# Minibinder variants against growth inhibitor PemK

The target was the growth inhibitor PemK from Streptomycetaceae.

Target sequence: MRPLRRGQVWTIPTVGRERTFMIVQNDSVAALHPGAALCALVDTIGDRRESLVTVRITSPVEGVVLAPDLYTSRHHRFEQGRYLGDVDPEEMERVDVALRAVLGL

Starting binder sequence: MHEYDKLEQAKSKEELINLVRDFLLTDEYKNMSKEEKENFLNIALDDLDEIYGSFELAKEVSKEIIKQAEEAQ

Folding the sequences together gives this model.
């Protein structure tokens, strides 16, 4: 399986609709804790507008990153999933801003 | 419009339990191969693990769902 890295967008199988995640954890910290990945949910279906805590992305898929909706998903779920690509660096910078806003940092 | 795929499919622990149990009673599930059934149950277990925050609780709930589905037939 591809090593999990910050900025990657994946789908994973769930009961019902598959879930689209963006990996948001720090790569250095992830190497020290290799059992799961911290992810933000990506809404690929809705018409959600950008806000302080939501970020529209256009690559690797069109969708809205929902910074408040964070999940810790076990690595094995990604083995059953599909890698979609990496988010553009400029979009990732906006995600970083949204995450800081969510966390009060 | 729903905000999250997870919320649209299951917004609570009880919604997830009902979704899994109801699917186990469908002809679609019953006609699955042994491998397909195992795959579905593993995905359901992963969803339960995530929503309960405990793999041991997820296993217990999964067993109860299966028991309830068997008793309903």
């Amino acid at each position: 399986m591809r090593p999990l890295r910050r900025g990657q967008v994946w789908t994973i199988p769930t009961v019902g609709r598959e879930r689209t995640f963006m990996i948001v954890q720090n790569d250095s910290v992830a190497a020290l804790h290799p059992g799961a990945a911290l992810c933000a949910l990506v809404d690929t279906i809705g018409d959600r507008r950008e806000s302080l805590v939501t970020v529209r992305i256009t690559s690797p898929v069109e969708g809205v990153v929902l910074a408040p909706d964070l999940y810790t998903s076990r690595h094995h779920r990604f083995e059953q999933g599909r890698y979609l690509g990496d988010v553009d660096p400029e979009e990732m910078e906006r995600v970083d801003v949204a995450l800081r806003a969510v966390l009060g940092l | 419009m729903h905000e999250y795929d997870k919320l649209e499919q299951a917004k609570s622990k009880e919604e997830l339990i009902n979704l899994v149990r109801d699917f186990l009673l469908t002809d679609e599930y019953k006609n699955m191969s042994k491998e397909e059934k195992e795959n579905f149950l593993n995905i359901a277990l992963d969803d339960l693990d995530e929503i309960y925050g405990s793999f041991e609780l997820a296993k217990e709930v999964s067993k109860e769902i299966i028991k309830q589905a068997e008793e309903a037939q």

Every structure and binding outcome described here came from computation rather than experiment.

## Variant 1

Glu3→Leu with Glu50→Asp produced far weaker predicted binding than the starting design. Binder Glu50 had formed salt bridges with target Arg19 and Arg77 and a hydrogen bond with Ser73, while binder Glu3 had no steady contact. The variant could not be placed reliably on the target, and neither swap was kept.

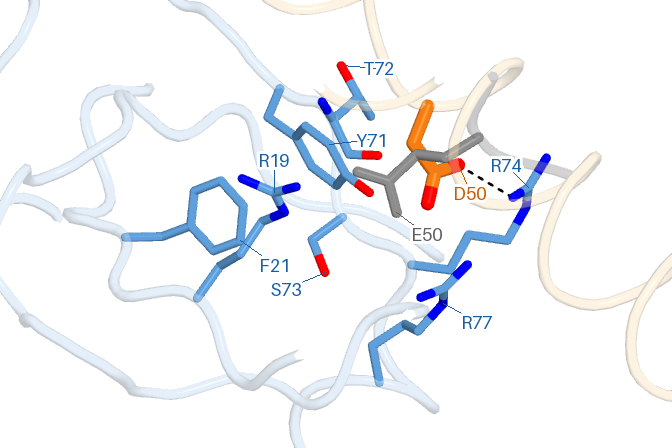
Glu50→Asp is shown near target Arg19, Ser73 and Arg77, with the old side chain gray, the new one orange and target residues blue. Here and below, any dashes link polar atoms that lie close in one sampled model; a bond that most other predictions lack is treated as absent in the text.

## Variant 2

With His2→Asp, Glu8→Val and Glu50→Asp, the binder was predicted to associate less readily than the running best. In a shifted pose, its Asp2 found no steady partner and its Val8 only grazed target Asp69. The shorter Asp50 still reached target Ser73 and Arg77 but not Arg19, a loss that may have contributed.

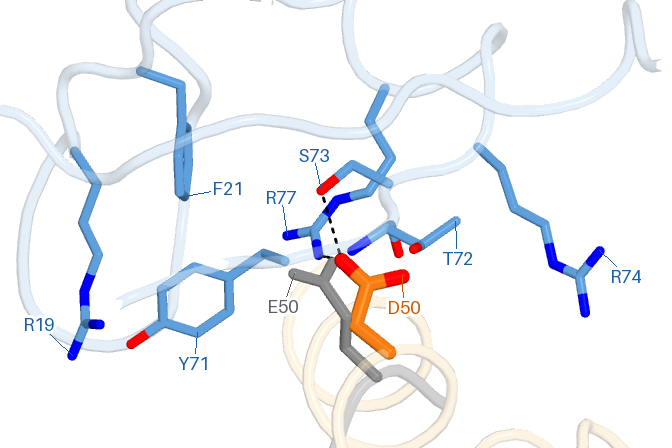
Glu50→Asp is shown with target Arg19, Ser73 and Arg77.

## Variant 3

The Glu3→Leu, Gln9→Lys and Glu50→Asp variant was expected to bind far worse, and its placement was uncertain. Binder Gln9 had rested against target Arg17, so a lysine there may have introduced charge repulsion. However, the other two swaps had already fared badly without it.

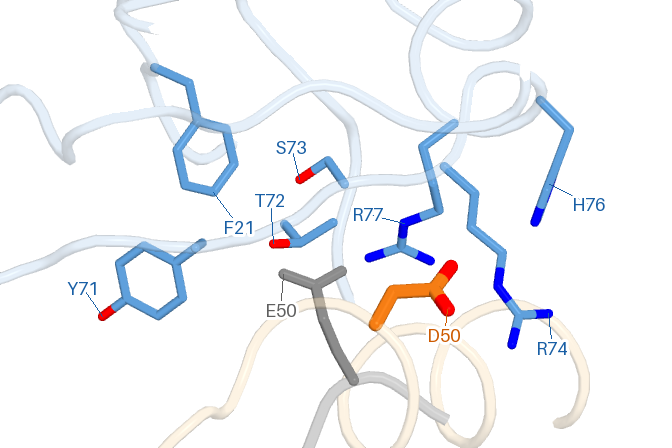
Glu50→Asp is shown with target Ser73, Arg74 and Arg77.

## Variant 4

For Phe40→Met with Glu50→Asp, predicted affinity was greatly diminished versus the running best. Binder Phe40 had been one of several hydrophobic side chains around target Val15. Flexible methionine may have covered it less well, but no dependable pose emerged and the two swaps could not be separated.

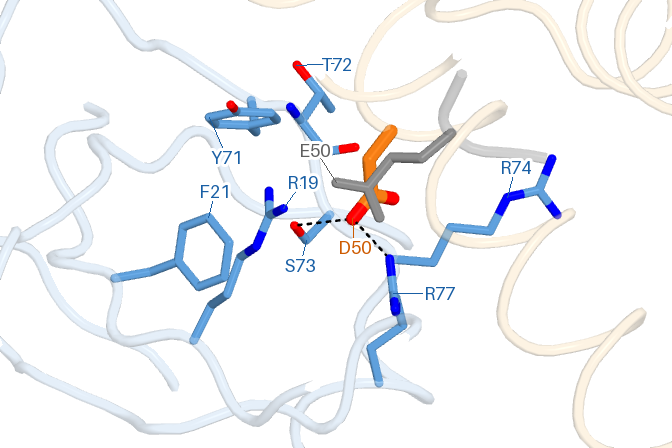
Glu50→Asp is shown beside target Arg19, Tyr71, Ser73 and Arg77.

## Variant 5

Introduced into the running best, Glu3→Phe and Asp47→Ser greatly loosened modelled binding. Binder Asp47 had lain against target Thr14, hydrogen-bonded to the Val15 backbone and paired with Arg77. The new contacts were unresolved, though a small, neutral serine could not have supplied that salt bridge.

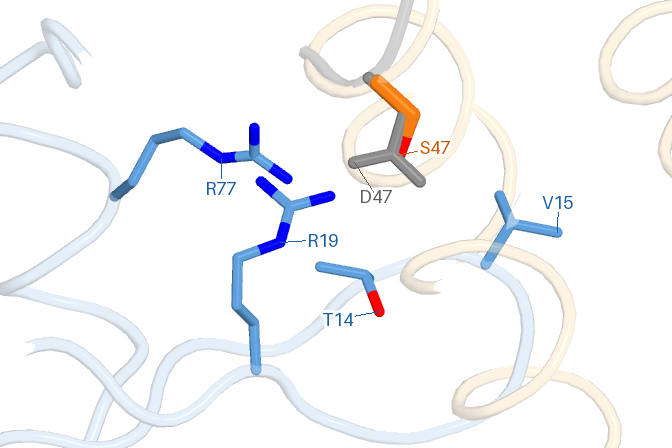
Asp47→Ser is overlaid on the earlier pose near target Thr14, Val15 and Arg77.

## Variant 6

The binder bearing Asp5→Asn and Ile43→Gly was predicted to engage the target far less tightly, with no clear docking position. Its Asp5 had been peripheral, whereas its Ile43 had covered target Pro13, Thr14 and Val15. Glycine removes that hydrophobic surface and tends to destabilize helices, either of which could explain the drop.

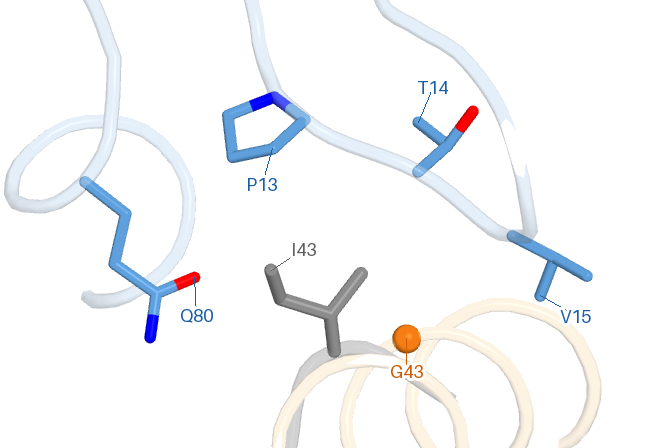
Ile43→Gly is shown with target Pro13, Thr14, Val15 and Gln80.

## Variant 7

Together, Leu19→Tyr, Ala44→Met and Phe55→Asp produced far weaker computed binding. Binder Leu19 had packed against target Val15, which binder Ala44 also brushed, and binder Phe55 had just reached target Arg74. Two larger side chains may have crowded the valine, although the modelled complex was too uncertain to show this.

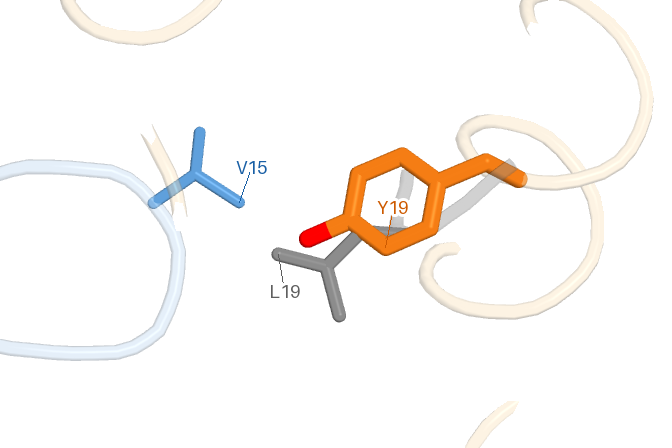
Leu19→Tyr is shown beside target Val15.

## Variant 8

With Asp46→Ala and Asp49→Gly, the binder was expected to associate far less readily. Its Asp46 had hydrogen-bonded to target His76 and paired with Arg77, and its Asp49 had paired with target Arg74. No reliable pose remained, plausibly because two acids facing this basic patch were gone.

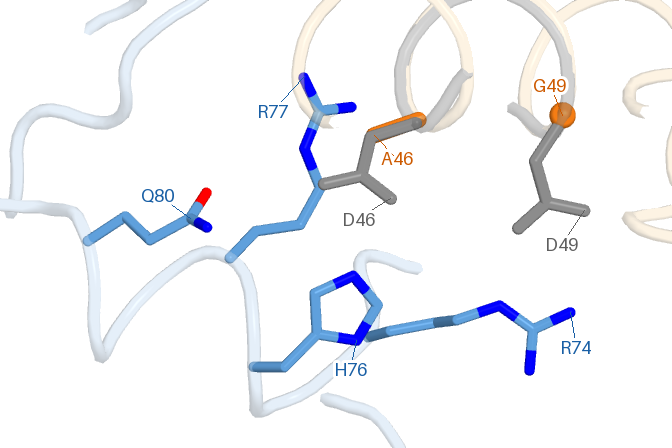
Asp46→Ala and Asp49→Gly are overlaid on the earlier pose near target Arg74, His76 and Arg77.

## Variant 9

The Glu3→Leu, Tyr4→Trp and Phe55→Glu variant bound far worse in the prediction and could not be positioned with confidence. Binder Glu3 and Tyr4 had made no steady contacts, and binder Phe55 had only skimmed target Arg74. The contacts did not explain so large a loss.

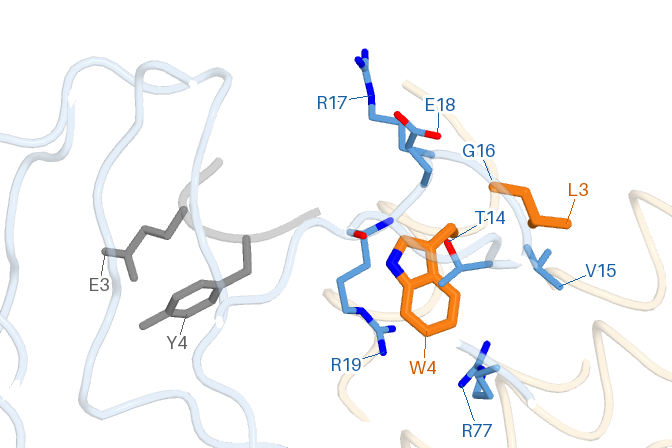
Tyr4→Trp and Glu3→Leu are overlaid on the earlier pose near target Thr14 through Arg19.

## Variant 10

For Met1→His with Asp47→His, computed affinity fell far below the running best, leaving the pose in doubt. Binder Met1 had no steady partner. Bulkier, mostly neutral histidine probably could not replace the binder aspartate that had linked target Arg77 and the Val15 backbone.

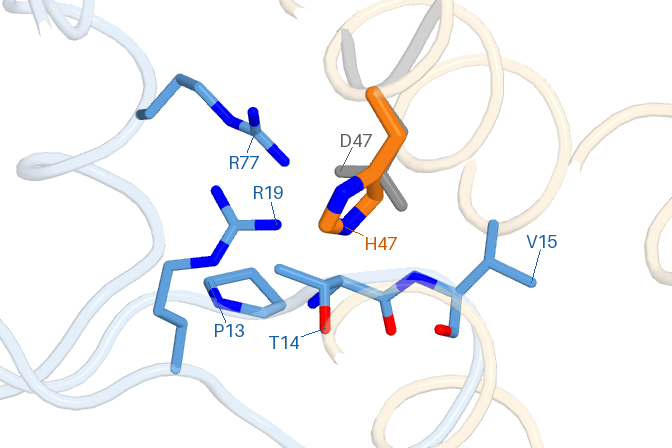
Asp47→His is overlaid on the earlier pose beside target Thr14, Val15 and Arg77.

## Variant 11

Built into the running best, Ile43→Leu and Asp47→Glu sharply loosened predicted binding, and no convincing complex formed. Both swaps preserved chemical character while changing branching or length. This suggested that the fit against target Pro13, Thr14 and Val15 depended on exact shape at one or both positions.

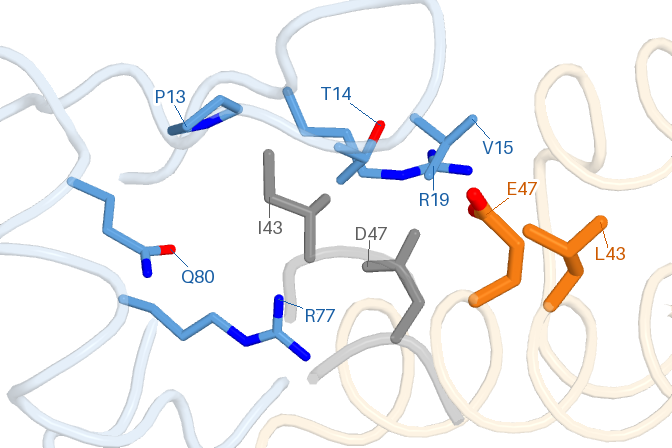
Asp47→Glu and Ile43→Leu are shown with target Pro13, Thr14, Val15 and Arg77.

## Variant 12

The binder bearing Tyr4→Trp, Gln9→Asp and Glu50→Trp was modelled as engaging far less tightly. The pose moved, bringing its Trp4 against target Gly16, while its residue 9 lost target Arg17. Binder Trp50 touched target Thr14, Phe21, Tyr71, Ser73 and Arg77, and hydrogen-bonded to Ser73 and the Thr72 backbone. This wider packing apparently did not offset the losses, which included two salt bridges.

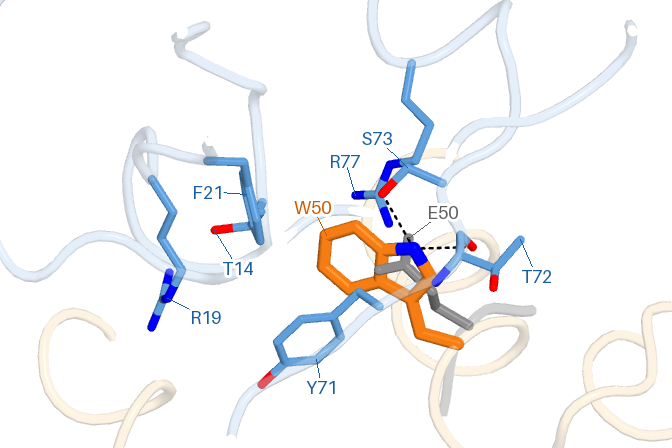
Glu50→Trp is shown among target Thr14, Phe21, Tyr71, Ser73 and Arg77.

## Variant 13

His2→Asp with Ile65→Ala produced far tighter predicted binding, and this variant replaced the starting design as the running best. Where binder His2 had lacked a partner, Asp2 formed salt bridges with target Arg17 and Arg19. In the shifted pose, binder Glu3 met target Val15, binder Val20 left it, and binder Tyr4 settled against target Thr14 and Arg19.

Charge pairing was a plausible cause, since binder residue 65 made no steady target contact before or after. Yet Asp2 had formed no such bridges in variant 2, so an indirect contribution from Ala65 remained possible.

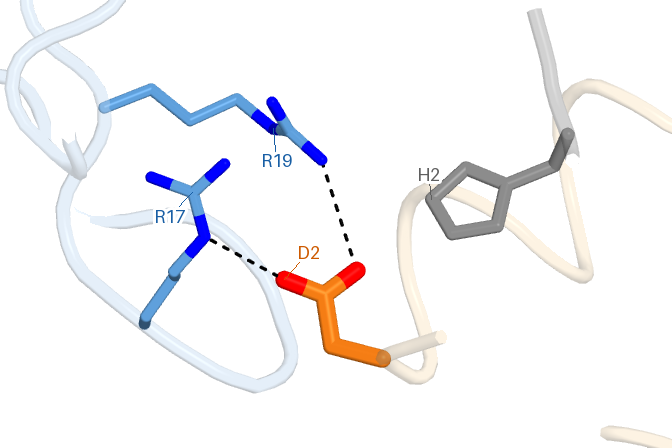
His2→Asp is shown with target Arg17 and Arg19, with the old binder overlaid on the new pose.

## Variant 14

With Tyr4→Phe and Leu7→Lys, the binder was predicted to associate far less readily than the new running best. Its Tyr4 had contacted target Thr14, Arg19 and Tyr71, but Phe4 held none of them. As the pose moved, binder Leu16 reached target Val15, while binder Asp2, Glu3 and Glu8 lost target Arg19, Val15 and Tyr71, respectively. The missing hydroxyl or the positive charge of binder Lys7 near target Arg17 may have been responsible.

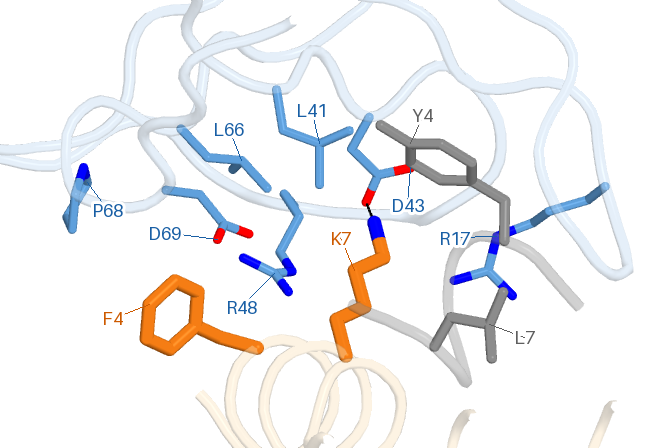
Tyr4→Phe and Leu7→Lys are shown near target Arg17, Leu41 and Asp69, with the old binder overlaid on the new pose.

## Variant 15

The Tyr4→Trp, Asp5→Glu and Glu50→Asp variant was predicted to bind far better, and all three swaps were carried forward. Binder Trp4 kept target Thr14, Arg19 and Tyr71 and added Val15 and Leu41, while binder Asp2 gained target Gly16. Binder Glu5 lost the salt bridge Asp5 had made with target Arg19, and binder Glu8 lost its hydrogen bond to target Tyr71.

The larger ring probably helped in this pose, although it was not tested alone and had appeared in two poor variants of the starting design. Binder Asp50 preserved the contacts with target Ser73 and Arg77. Shortening it may have been tolerable now because Glu50 no longer paired with target Arg19.

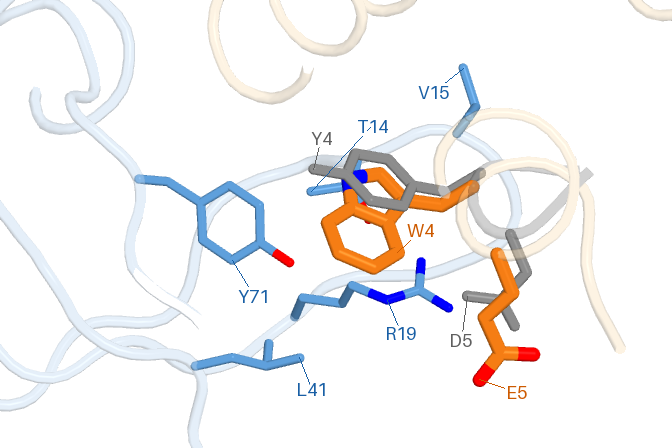
Tyr4→Trp and Asp5→Glu are shown with target Thr14, Val15, Arg19, Leu41 and Tyr71.

## Variant 16

For Trp4→Leu, Asp46→Tyr and Asp50→Ala, expected affinity dropped far below the running best, with no trustworthy pose. The swaps removed the binder's broad aromatic contact and two acids that had engaged target Ser73, His76 and Arg77. Any of these losses could have mattered.

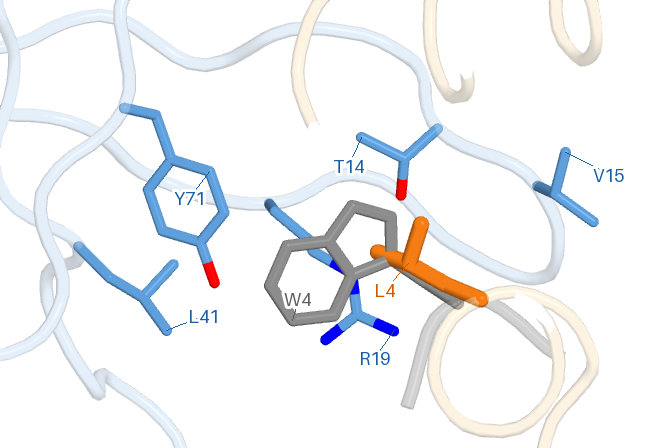
Trp4→Leu is shown among target Thr14, Val15, Arg19, Leu41 and Tyr71.

## Variant 17

Added to the running best, Glu3→Val, Glu5→Leu and Ile51→Leu greatly loosened computed binding and left the docking uncertain. Binder Glu3 had rested on target Val15, while binder Glu5 and Ile51 had only brushed target Arg19 and Tyr71, respectively. These modest contacts explained little, though removing negative charge near the target's arginines may have hurt.

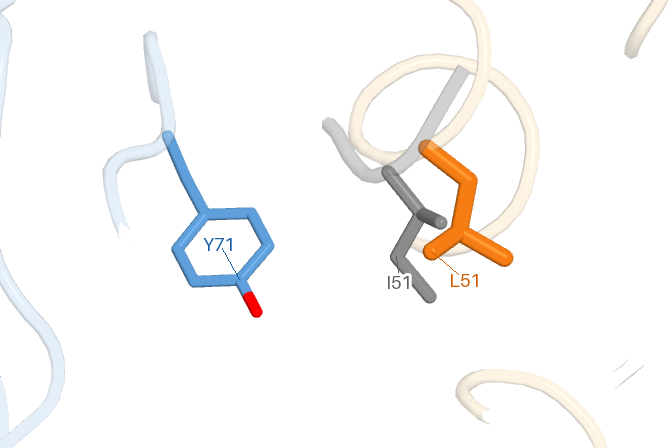
Ile51→Leu is overlaid on the earlier pose beside target Tyr71.

## Variant 18

The binder bearing Glu3→Tyr, Ile43→Met and Asp50→Tyr was expected to engage far less tightly. The swaps reshaped two side chains lying on target Val15 and removed an acid paired with target Arg77. Crowding and lost charge were both plausible causes, but no well-defined pose was available to distinguish them.

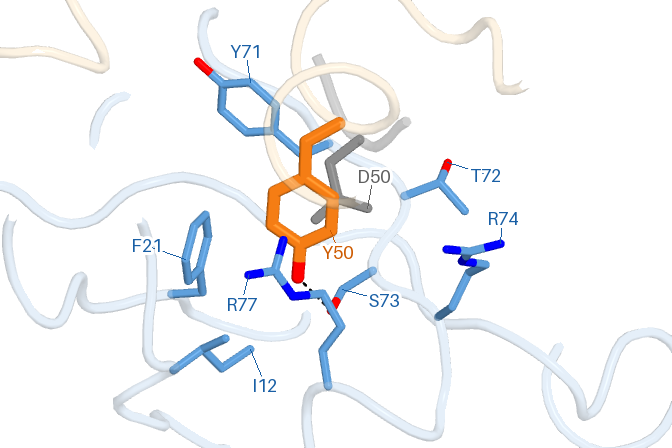
Asp50→Tyr is shown with target Phe21, Tyr71, Ser73 and Arg77.

## Variant 19

Phe55→Arg with Ala69→Tyr left predicted binding about unaltered, and the running best stayed. Binder Arg55 lay against target Arg74, which Phe55 had only grazed, so added packing may have balanced charge repulsion. Binder Tyr69 made no steady contact. Elsewhere, binder Trp4 traded target Val15 and Leu41 for Phe21, and binder Glu8 hydrogen-bonded to target Tyr71 while approaching the target's like-charged Asp69.

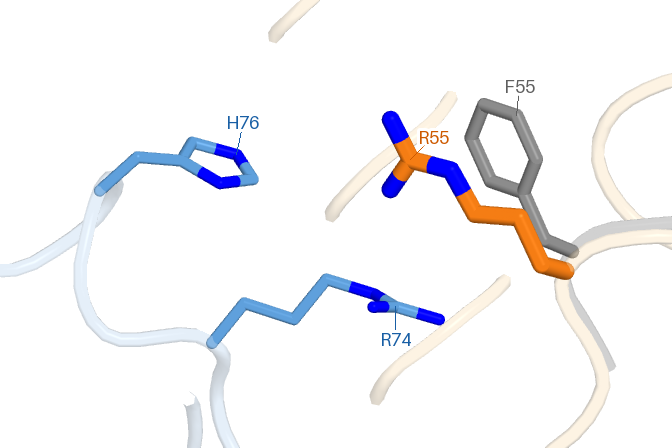
Phe55→Arg is shown with target Arg74 and His76.

## The overall best design

Variant 15 was the overall best, with a confidently modelled interface and far better predicted binding than the start. It carried His2→Asp, Tyr4→Trp, Asp5→Glu, Glu50→Asp and Ile65→Ala.

Final binder sequence: MDEWEKLEQAKSKEELINLVRDFLLTDEYKNMSKEEKENFLNIALDDLDDIYGSFELAKEVSKEAIKQAEEAQ

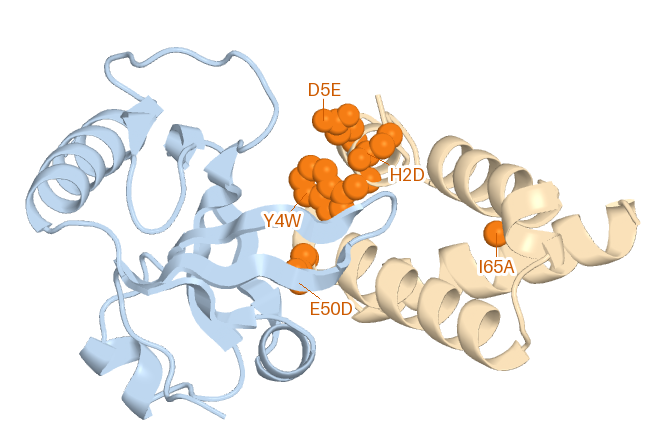
The final complex is shown with the target pale blue, the binder pale orange and side chains differing from the start as orange spheres.

## What PemK wants from a binder

The predictions favored acids facing the target's arginines, arranged around a hydrophobic contact on target Val15. Because swaps always came in groups, each position's preference remained an inference.

On the binder's fourth helix, Phe40 and Ile43 supplied the hydrophobic cover. Binder Asp47 and Asp50 paired with target Arg77, binder Asp49 paired with target Arg74, and binder Asp46 hydrogen-bonded to target His76. Near the binder's N-terminus, the favored design had an acid at position 2 for target Arg17 and Arg19, glutamate at 3 against target Val15, and a large aromatic at 4 spanning target Thr14, Val15, Arg19, Leu41 and Tyr71.

The predictions disfavored variants that replaced binder Ile43 or Asp47, even conservatively, removed the acids at binder positions 46, 49 or 50, or enlarged binder positions 19 and 44 together. Binder Trp4 and Asp50 were favored only once Asp2 and Ala65 were present, so such swaps are best judged in the pose they will occupy.